User: The target is an SH3b domain-containing protein from Eubacteriales, possibly just one domain of it, and the binder is a nanobody.

Target sequence: MDENKKSLTGVVVNCMNLNVRKDPTQASRSLGIISSDAVVKVCDDESVSGFYKVKTGDGISGYCMSEFIKLC

Starting nanobody: QVQLVESGGGLVQAGGSLRLSCAASGSIFSINAMGWYRQAPGKERELVAAIDIGSGSTYYADSVKGRFTISRDNAKNTVYLQMNSLKPEDTAVYYCAANDSRRDTLYWGQGTQVTVSS

Here is the predicted structure of the unmutated complex.
């Protein structure tokens, strides 16, 4: 994730727990789980259809399903 | 509870093509994605291509983009990997994987050997 690229803020919604995955597919390994209302950075230019590239408050970088992230 | 059966592997010359198949059976209602991993001797198993069942969205590792295509036949619960322009570095055991959304765990097939000779 290029830190100089445009980023947005997102909040986890519509789920209790959300996987942060290594690659933008549900067939990819989960790197960790974040809870409802967790705040993440969204790297819009590294996001793909159906997944946002995110960076969590705990420093995990990976992909979350976009339907569970509300952009602020 | 889920069985994955791969087929289509074999020996092929560089530049050639192979088509892998993976048929899923059993308790497949909670499978939300399927894909192909590969493992070469002495290397870690790596995700090559995947398709998310609901959306149909696909993913490809950079090393195979433009050469490999994943597709799915919904009626047969089967995914395919069309491998074109094969290179010796594509030599590996290819494993079908399916994600069970309820447990967030991957089911694995037995693997099928792909060998690309120069």
């Amino acid at each position: 994730m290029d830190e100089n690229k445009k980023s947005l803020t997102g909040v986890v919604v519509n789920c209790m727990n959300l996987n942060v995955r290594k690659d933008p597919t549900q067939a990819s390994r989960s790197l960790g789980i974040i809870s409802s209302d967790a705040v993440v950075k969204v790297c819009d230019d590294e996001s793909v259809s159906g997944f946002y590239k995110v960076k969590t408050g705990d420093g995990i970088s990976g992909y979350c399903m976009s339907e569970f992230i509300k952009l602020c | 509870q889920v069985q994955l059966v791969e087929s289509g592997g074999g020996l092929v010359q560089a530049g050639g093509s192979l088509r892998l198949s993976c048929a899923a059976s059993g308790s497949i209602f909670s499978i939300n994605a399927m894909g192909w991993y590969r493992q070469a001797p002495g290397k870690e198993r790596e995700l090559v291509a995947a398709i998310d069942i609901g959306s149909g969205s696909t993913y490809y590792a950079d090393s195979v983009k433009g050469r490999f295509t994943i597709s799915r036949d919904n009626a047969k619960n089967t995914v395919y990997l069309q491998m074109n322009s094969l290179k010796p570095e594509d030599t590996a055991v290819y494993y079908c994987a399916a994600n069970d959304s309820r447990r967030d765990t991957l089911y694995w097939g037995q693997g099928t050997q792909v060998t690309v000779s120069s």

Where do they meet?

Expert: Mainly along the target's loop from Asp23 to Arg29, with Arg21 and Phe51 on nearby strands. The structures and binding outcomes here all come from computational prediction, not measurement. Numbering is sequential along each chain and follows no antibody scheme.

The nanobody's Asn32 hydrogen bonds to target Gln26, framework Tyr37 hydrogen bonds to the backbone of target Ala27, and framework Leu47 rests against target Asp23 and Ser28. Further contacts come from all three of its binding loops, the CDRs. Each variant is compared with the reference, the best design so far, which is initially the starting nanobody.

User: The first variant changes the nanobody's Tyr59 to Asp and Asp104 to Glu. Tyr59, in CDR2, hydrogen bonds to target Asp23 and covers Asp23, Pro24 and Thr25. Asp104, in CDR3, forms a salt bridge with target Arg21. What happens?

Expert: It scores far below the reference, with no reliable binding arrangement. Asp59 would replace a broad ring with a negative charge beside the target's own Asp23, while Glu104 keeps its charge but lengthens its reach. The first looks more disruptive, but their effects cannot be separated.

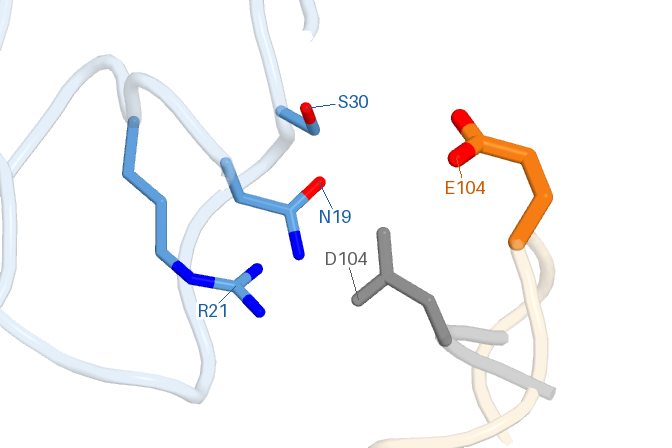
Asp104 to Glu near target Asn19, Arg21 and Ser30, with the old side chain gray, the new one orange and target residues blue. In every panel, a dashed line is a polar contact in that particular model; some don't hold up in repeat predictions, and the text doesn't count them.

User: What about Asp52 to Arg? This CDR2 aspartate only grazes target Gln26.

Expert: Predicted affinity is much lower, and the nanobody has no dependable placement. Even with so little contact to lose, a long, positive side chain may not fit where a short, negative one does.

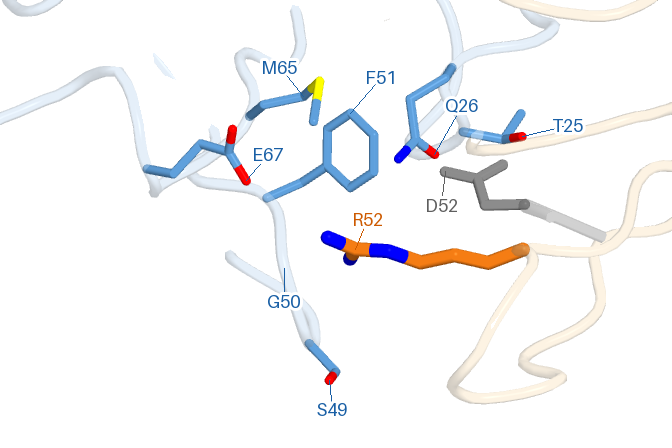
Asp52 to Arg, with target residues including Thr25, Gln26, Phe51 and Glu67.

User: Suppose Gly35 goes to Tyr and Ala50 to Gly. Gly35, in CDR1, brushes target Ala27, and Ala50, in CDR2, sits against target Thr25.

Expert: The pair is predicted to destabilize the complex severely, leaving its geometry uncertain. Tyrosine may need room that position 35 lacks, and glycine at 50 removes the methyl group that meets Thr25. Either could be responsible.

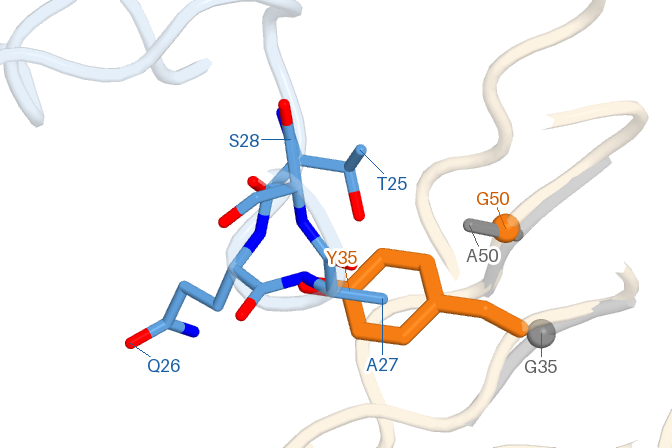
Gly35 to Tyr and Ala50 to Gly beside target Thr25 to Ser28.

User: And Asp52 to Arg together with Leu106 to Met? Asp52 skims target Gln26, while Leu106, in CDR3, leans on target Ala27.

Expert: This variant is far inferior by the score and yields no trustworthy complex. Arg52 does comparable damage alone, so we learn little about methionine at 106.

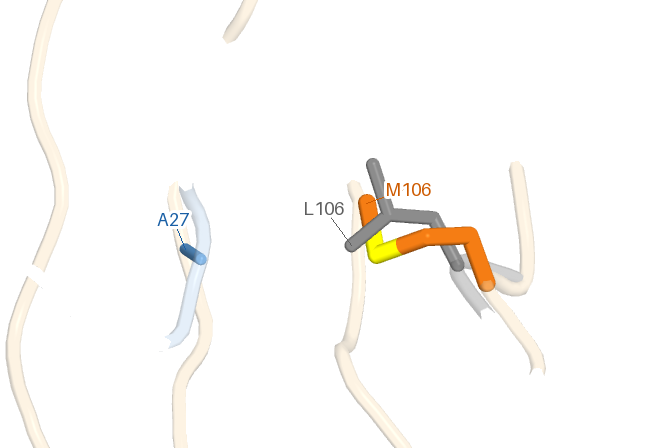
Leu106 to Met beside target Ala27.

User: How does Ala50 to Trp fare, replacing the methyl group against target Thr25?

Expert: It is predicted to be very damaging, with no convincing fit. The alanine already reaches the target, so a bulky indole probably holds the two surfaces apart.

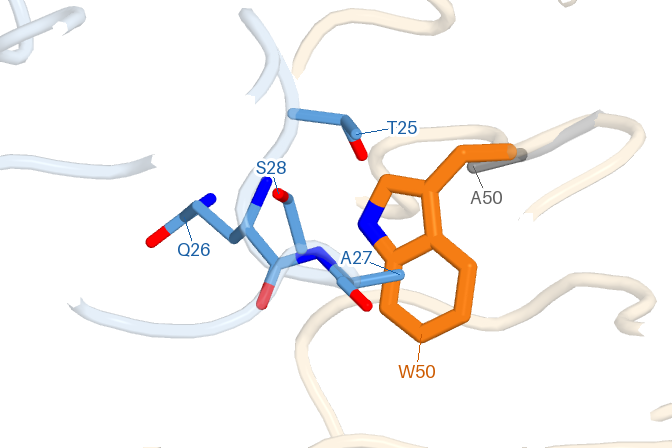
Ala50 to Trp beside target Thr25 to Ser28.

User: Take Tyr59 to Ser with Asn99 to Tyr. Tyr59 spans target Asp23 to Thr25, and Asn99, in CDR3, lies against target Gln26.

Expert: That scores far below the reference, and the binding mode is unresolved. Serine retains a hydroxyl but cannot cover three residues as a ring does, and tyrosine at 99 may crowd Gln26. The blame could fall on either or both.

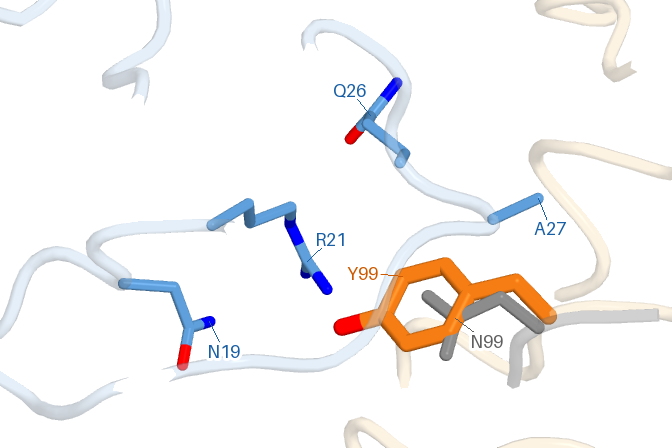
Asn99 to Tyr near target Asn19, Arg21, Gln26 and Ala27.

User: What does Leu106 to Phe do? The leucine's partner is target Ala27.

Expert: It is predicted to be advantageous and becomes the reference. Phe106 keeps the contact with Ala27 and extends to target Ser28, although the nanobody's Asn99 no longer presses against target Gln26. A broad, flat ring plausibly covers these small residues better than a branched leucine.

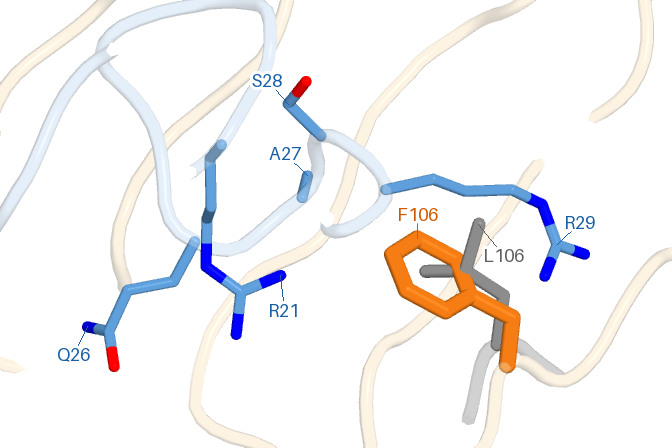
Leu106 to Phe with target Arg21 and Gln26 to Arg29.

User: Now Ala33 to Gln and Gly35 to Ile, both in CDR1. Ala33 nestles against target Gln26 and Ala27, and Gly35 has only marginal contact with Ala27.

Expert: Predicted affinity is far lower, and no credible arrangement emerges. Both edits add bulk facing the same part of the target loop, so crowding is a reasonable guess, though neither is tested alone.

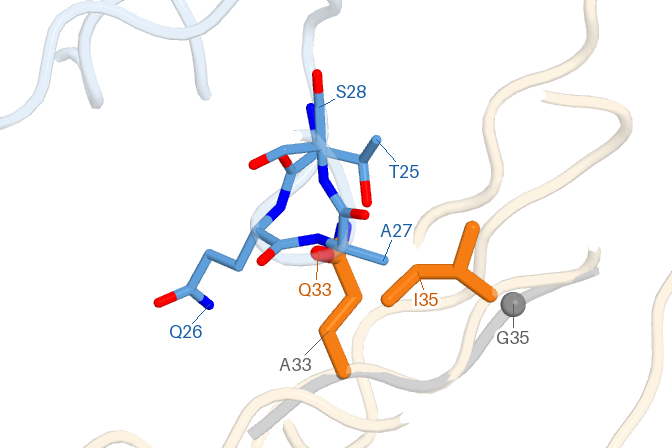
Ala33 to Gln and Gly35 to Ile beside target Thr25 to Ser28.

User: What about Tyr59 to Phe? That removes the hydroxyl that hydrogen bonds to target Asp23.

Expert: The edit is predicted to be tolerated, scoring about level with the reference, which keeps Tyr59. Phe59 loses the hydrogen bond but still covers target Asp23, Pro24 and Thr25. The ring apparently does the useful work, as aromatic faces often do against proline.

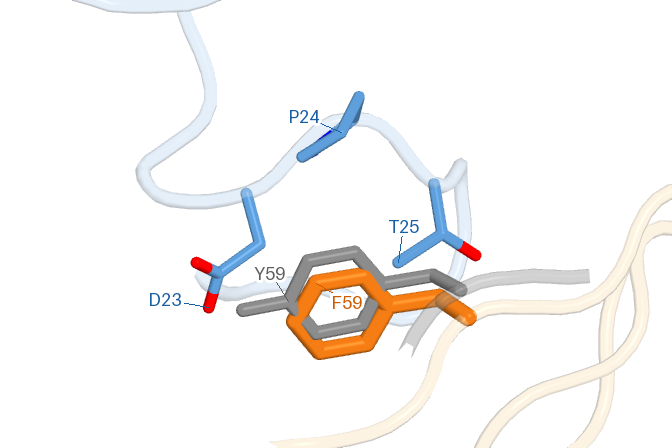
Tyr59 to Phe against target Asp23, Pro24 and Thr25.

User: And Tyr59 to Phe combined with Met34 to Ile? Tyr59 has the same contacts as before, and Met34, in CDR1, scarcely reaches target Ala27.

Expert: This pair scores above the reference, and both edits are carried forward. Phe59 again lies over target Asp23 to Thr25, Ile34 remains at the fringe of Ala27, and the nanobody's Phe106 loses its contact with target Ser28.

Because Phe59 alone changes little, the gain points to Ile34 or to the combination. The contacts at these positions do not explain it, though a beta-branched isoleucine might steady the nanobody's backbone near CDR1.

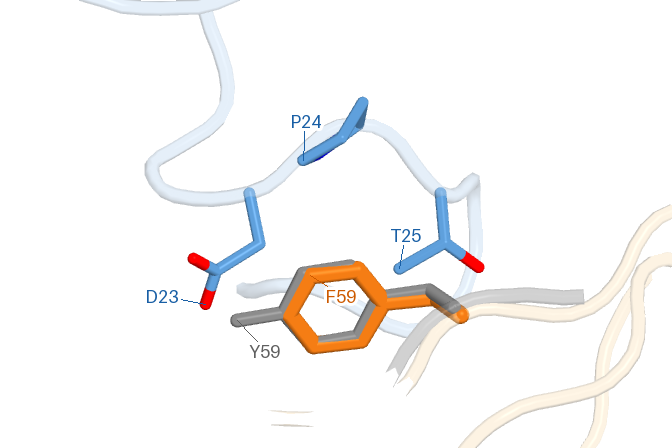
Tyr59 to Phe, with target Asp23, Pro24 and Thr25 alongside.

User: How about Gly35 to Asn with Asn99 to Ser? Gly35 still brushes target Ala27, and in this reference Asn99 hydrogen bonds to the backbone of target Gln26.

Expert: Together they are predicted to be highly damaging, and the nanobody cannot be placed with confidence. Serine may be too short for that hydrogen bond, or asparagine too large for position 35. All three replacements of Gly35 fare badly, but each comes with another edit, so a need for glycine is only suggested.

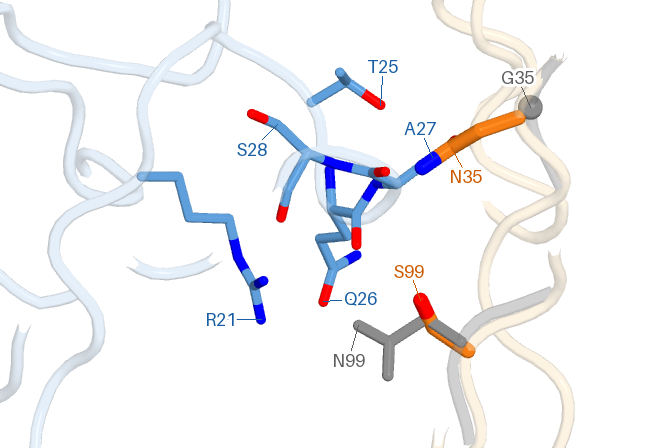
Asn99 to Ser and Gly35 to Asn near target Arg21 and Thr25 to Ser28.

User: What follows from Ala33 to Gly, removing the methyl group that meets target Gln26 and Ala27?

Expert: The score is essentially unchanged, and the reference keeps Ala33. Gly33 makes only faint contact with those two residues, while the nanobody's Phe106 picks up target Arg29. The methyl group seems dispensable, or the new contact may offset its loss.

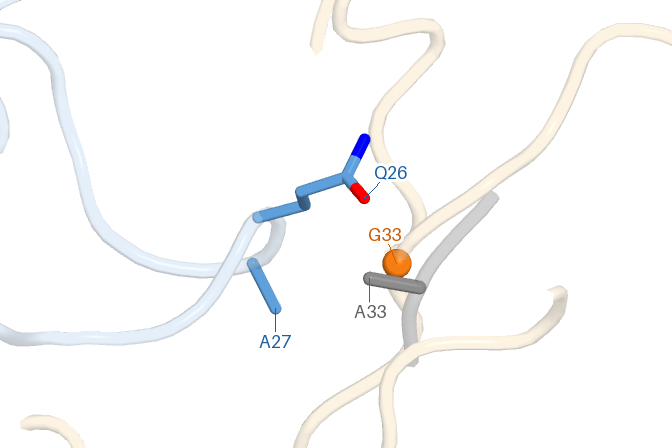
Ala33 to Gly beside target Gln26 and Ala27.

User: What does Asp52 to Arg do in this reference? Here Asp52 lies against target Thr25 and Gln26, hydrogen bonding to Thr25 and to the backbone of Gln26.

Expert: It is predicted to destabilize the complex greatly, leaving no reliable structure. A short carboxylate can accept hydrogen bonds from a hydroxyl and a backbone amide, whereas arginine's side chain is a donor. Since arginine is also damaging when Asp52 makes little contact, its size or charge probably matters beyond the lost bonds.

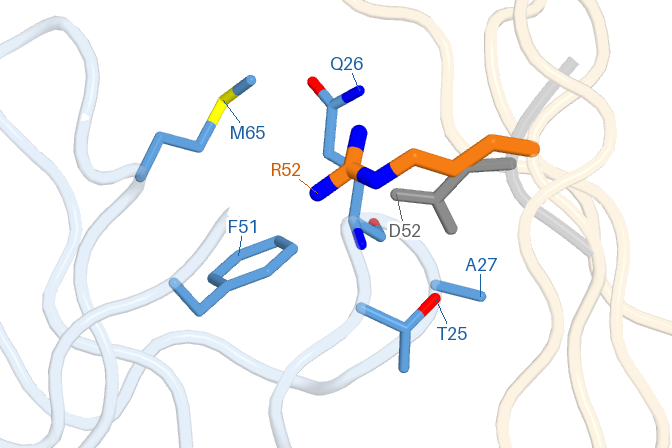
Asp52 to Arg near target Thr25, Gln26, Ala27, Phe51 and Met65.

User: And Asp52 to Arg plus Asp104 to Asn? Asp52 holds target Thr25 and Gln26, and Asp104 has its salt bridge to target Arg21.

Expert: By the score this is greatly inferior, with the docking uncertain. Neutral asparagine cannot form a salt bridge, but Arg52 is enough to explain the result, so the value of that bridge stays open.

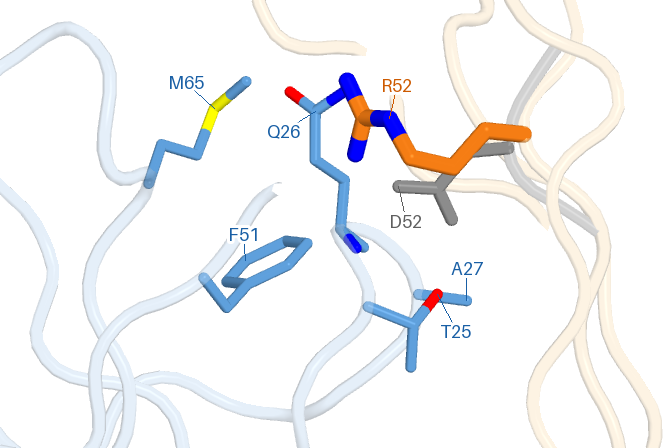
Asp52 to Arg, with target Thr25 to Ala27, Phe51 and Met65.

User: Consider Ala33 to Phe with Phe106 to Asn. Ala33 meets target Gln26 and Ala27, and Phe106 rests on Ala27.

Expert: Predicted affinity is much lower, with no settled binding mode. A ring at 33 may overfill a space suited to alanine or glycine, and a small polar residue at 106 gives up hydrophobic cover of Ala27. Their shares of the loss are unknown.

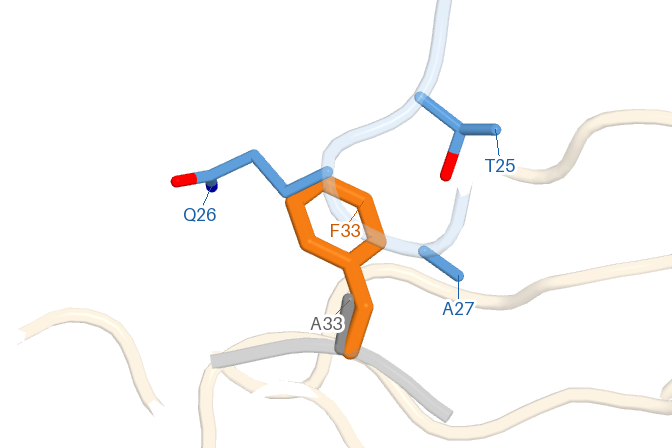
Ala33 to Phe beside target Thr25, Gln26 and Ala27.

User: What about Ser101 to Pro and Thr105 to Glu? Both are in CDR3, and neither has a consistent contact with the target.

Expert: This variant is superior by the score and becomes the reference. Neither new residue makes steady contact either. The nanobody's Phe106 regains target Ser28, while Asn99 loses its hydrogen bond to the backbone of target Gln26 and Asp104 loses its salt bridge to target Arg21.

The effect is probably indirect: proline restricts the backbone and glutamate adds a charge, and either could reshape CDR3. Neither can be credited alone, but the two lost interactions appear nonessential here.

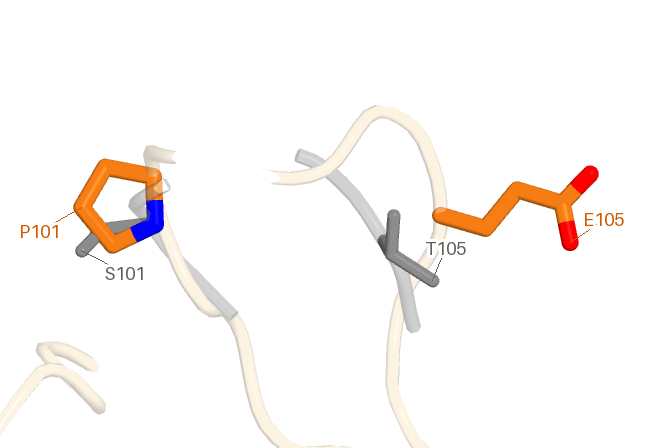
Ser101 to Pro and Thr105 to Glu, with no target residue close enough to be drawn.

User: And Phe59 to Tyr with Phe106 to Ser? Phe59 covers target Asp23 to Thr25, and Phe106 covers target Ala27 and Ser28.

Expert: The pair scores far below the reference and gives no dependable complex. Tyrosine and phenylalanine are about equivalent at 59 in the earlier comparison, so suspicion falls on Ser106, which lacks the ring's hydrophobic surface. That edit is not tested alone, however.

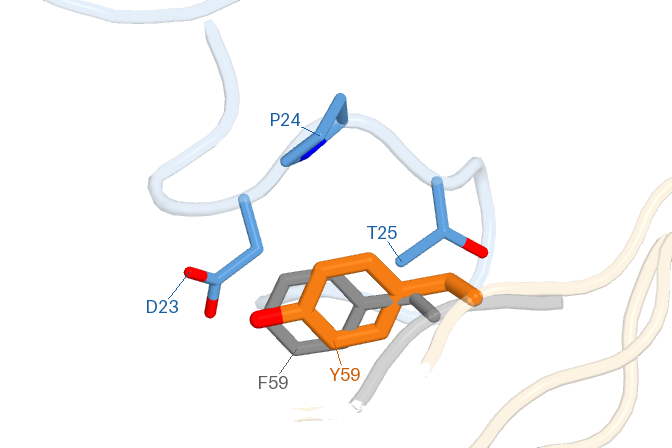
Phe59 to Tyr against target Asp23, Pro24 and Thr25.

User: Which design is best overall?

Expert: The one carrying Met34 to Ile, Tyr59 to Phe, Ser101 to Pro, Thr105 to Glu and Leu106 to Phe. It scores far above the starting nanobody, and its interface is predicted with confidence.

Final sequence: QVQLVESGGGLVQAGGSLRLSCAASGSIFSINAIGWYRQAPGKERELVAAIDIGSGSTFYADSVKGRFTISRDNAKNTVYLQMNSLKPEDTAVYYCAANDPRRDEFYWGQGTQVTVSS

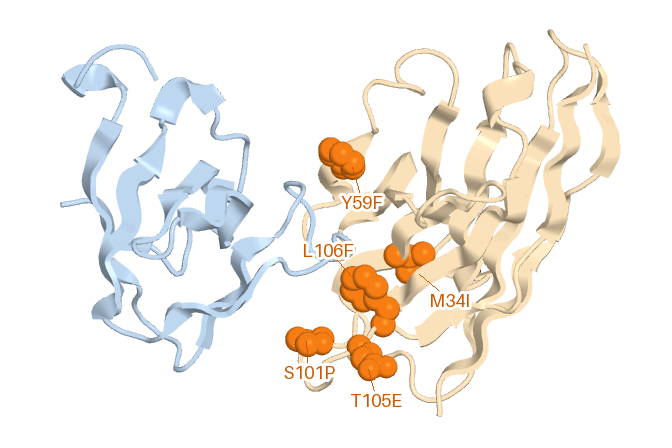
The whole final complex, with the target pale blue, the nanobody pale orange and side chains that differ from the start as orange spheres.

User: So what does this target want from a binder?

Expert: The predictions favor a close fit around the target's Asp23 to Ser28 loop, with an aromatic ring at each end. Binder position 59 covers Asp23, Pro24 and Thr25, and its hydroxyl is optional. At 106, phenylalanine improves on leucine over Ala27 and Ser28, and framework Leu47 also meets Ser28.

Between the rings, the favored design holds the loop with hydrogen bonds: Asn32 to target Gln26, Tyr37 to the backbone of Ala27, and Asp52 to Thr25 and the backbone of Gln26. It keeps small residues facing the loop, with alanine or glycine at 33, glycine at 35 and alanine at 50. Ile34 and the Pro101 and Glu105 pair accompany gains that are probably indirect.

The clearest things to avoid are arginine at 52 and tryptophan at 50. The predictions also disfavor bulk at 33 or 35 and small polar residues at 59 or 106, though that evidence comes only from paired edits.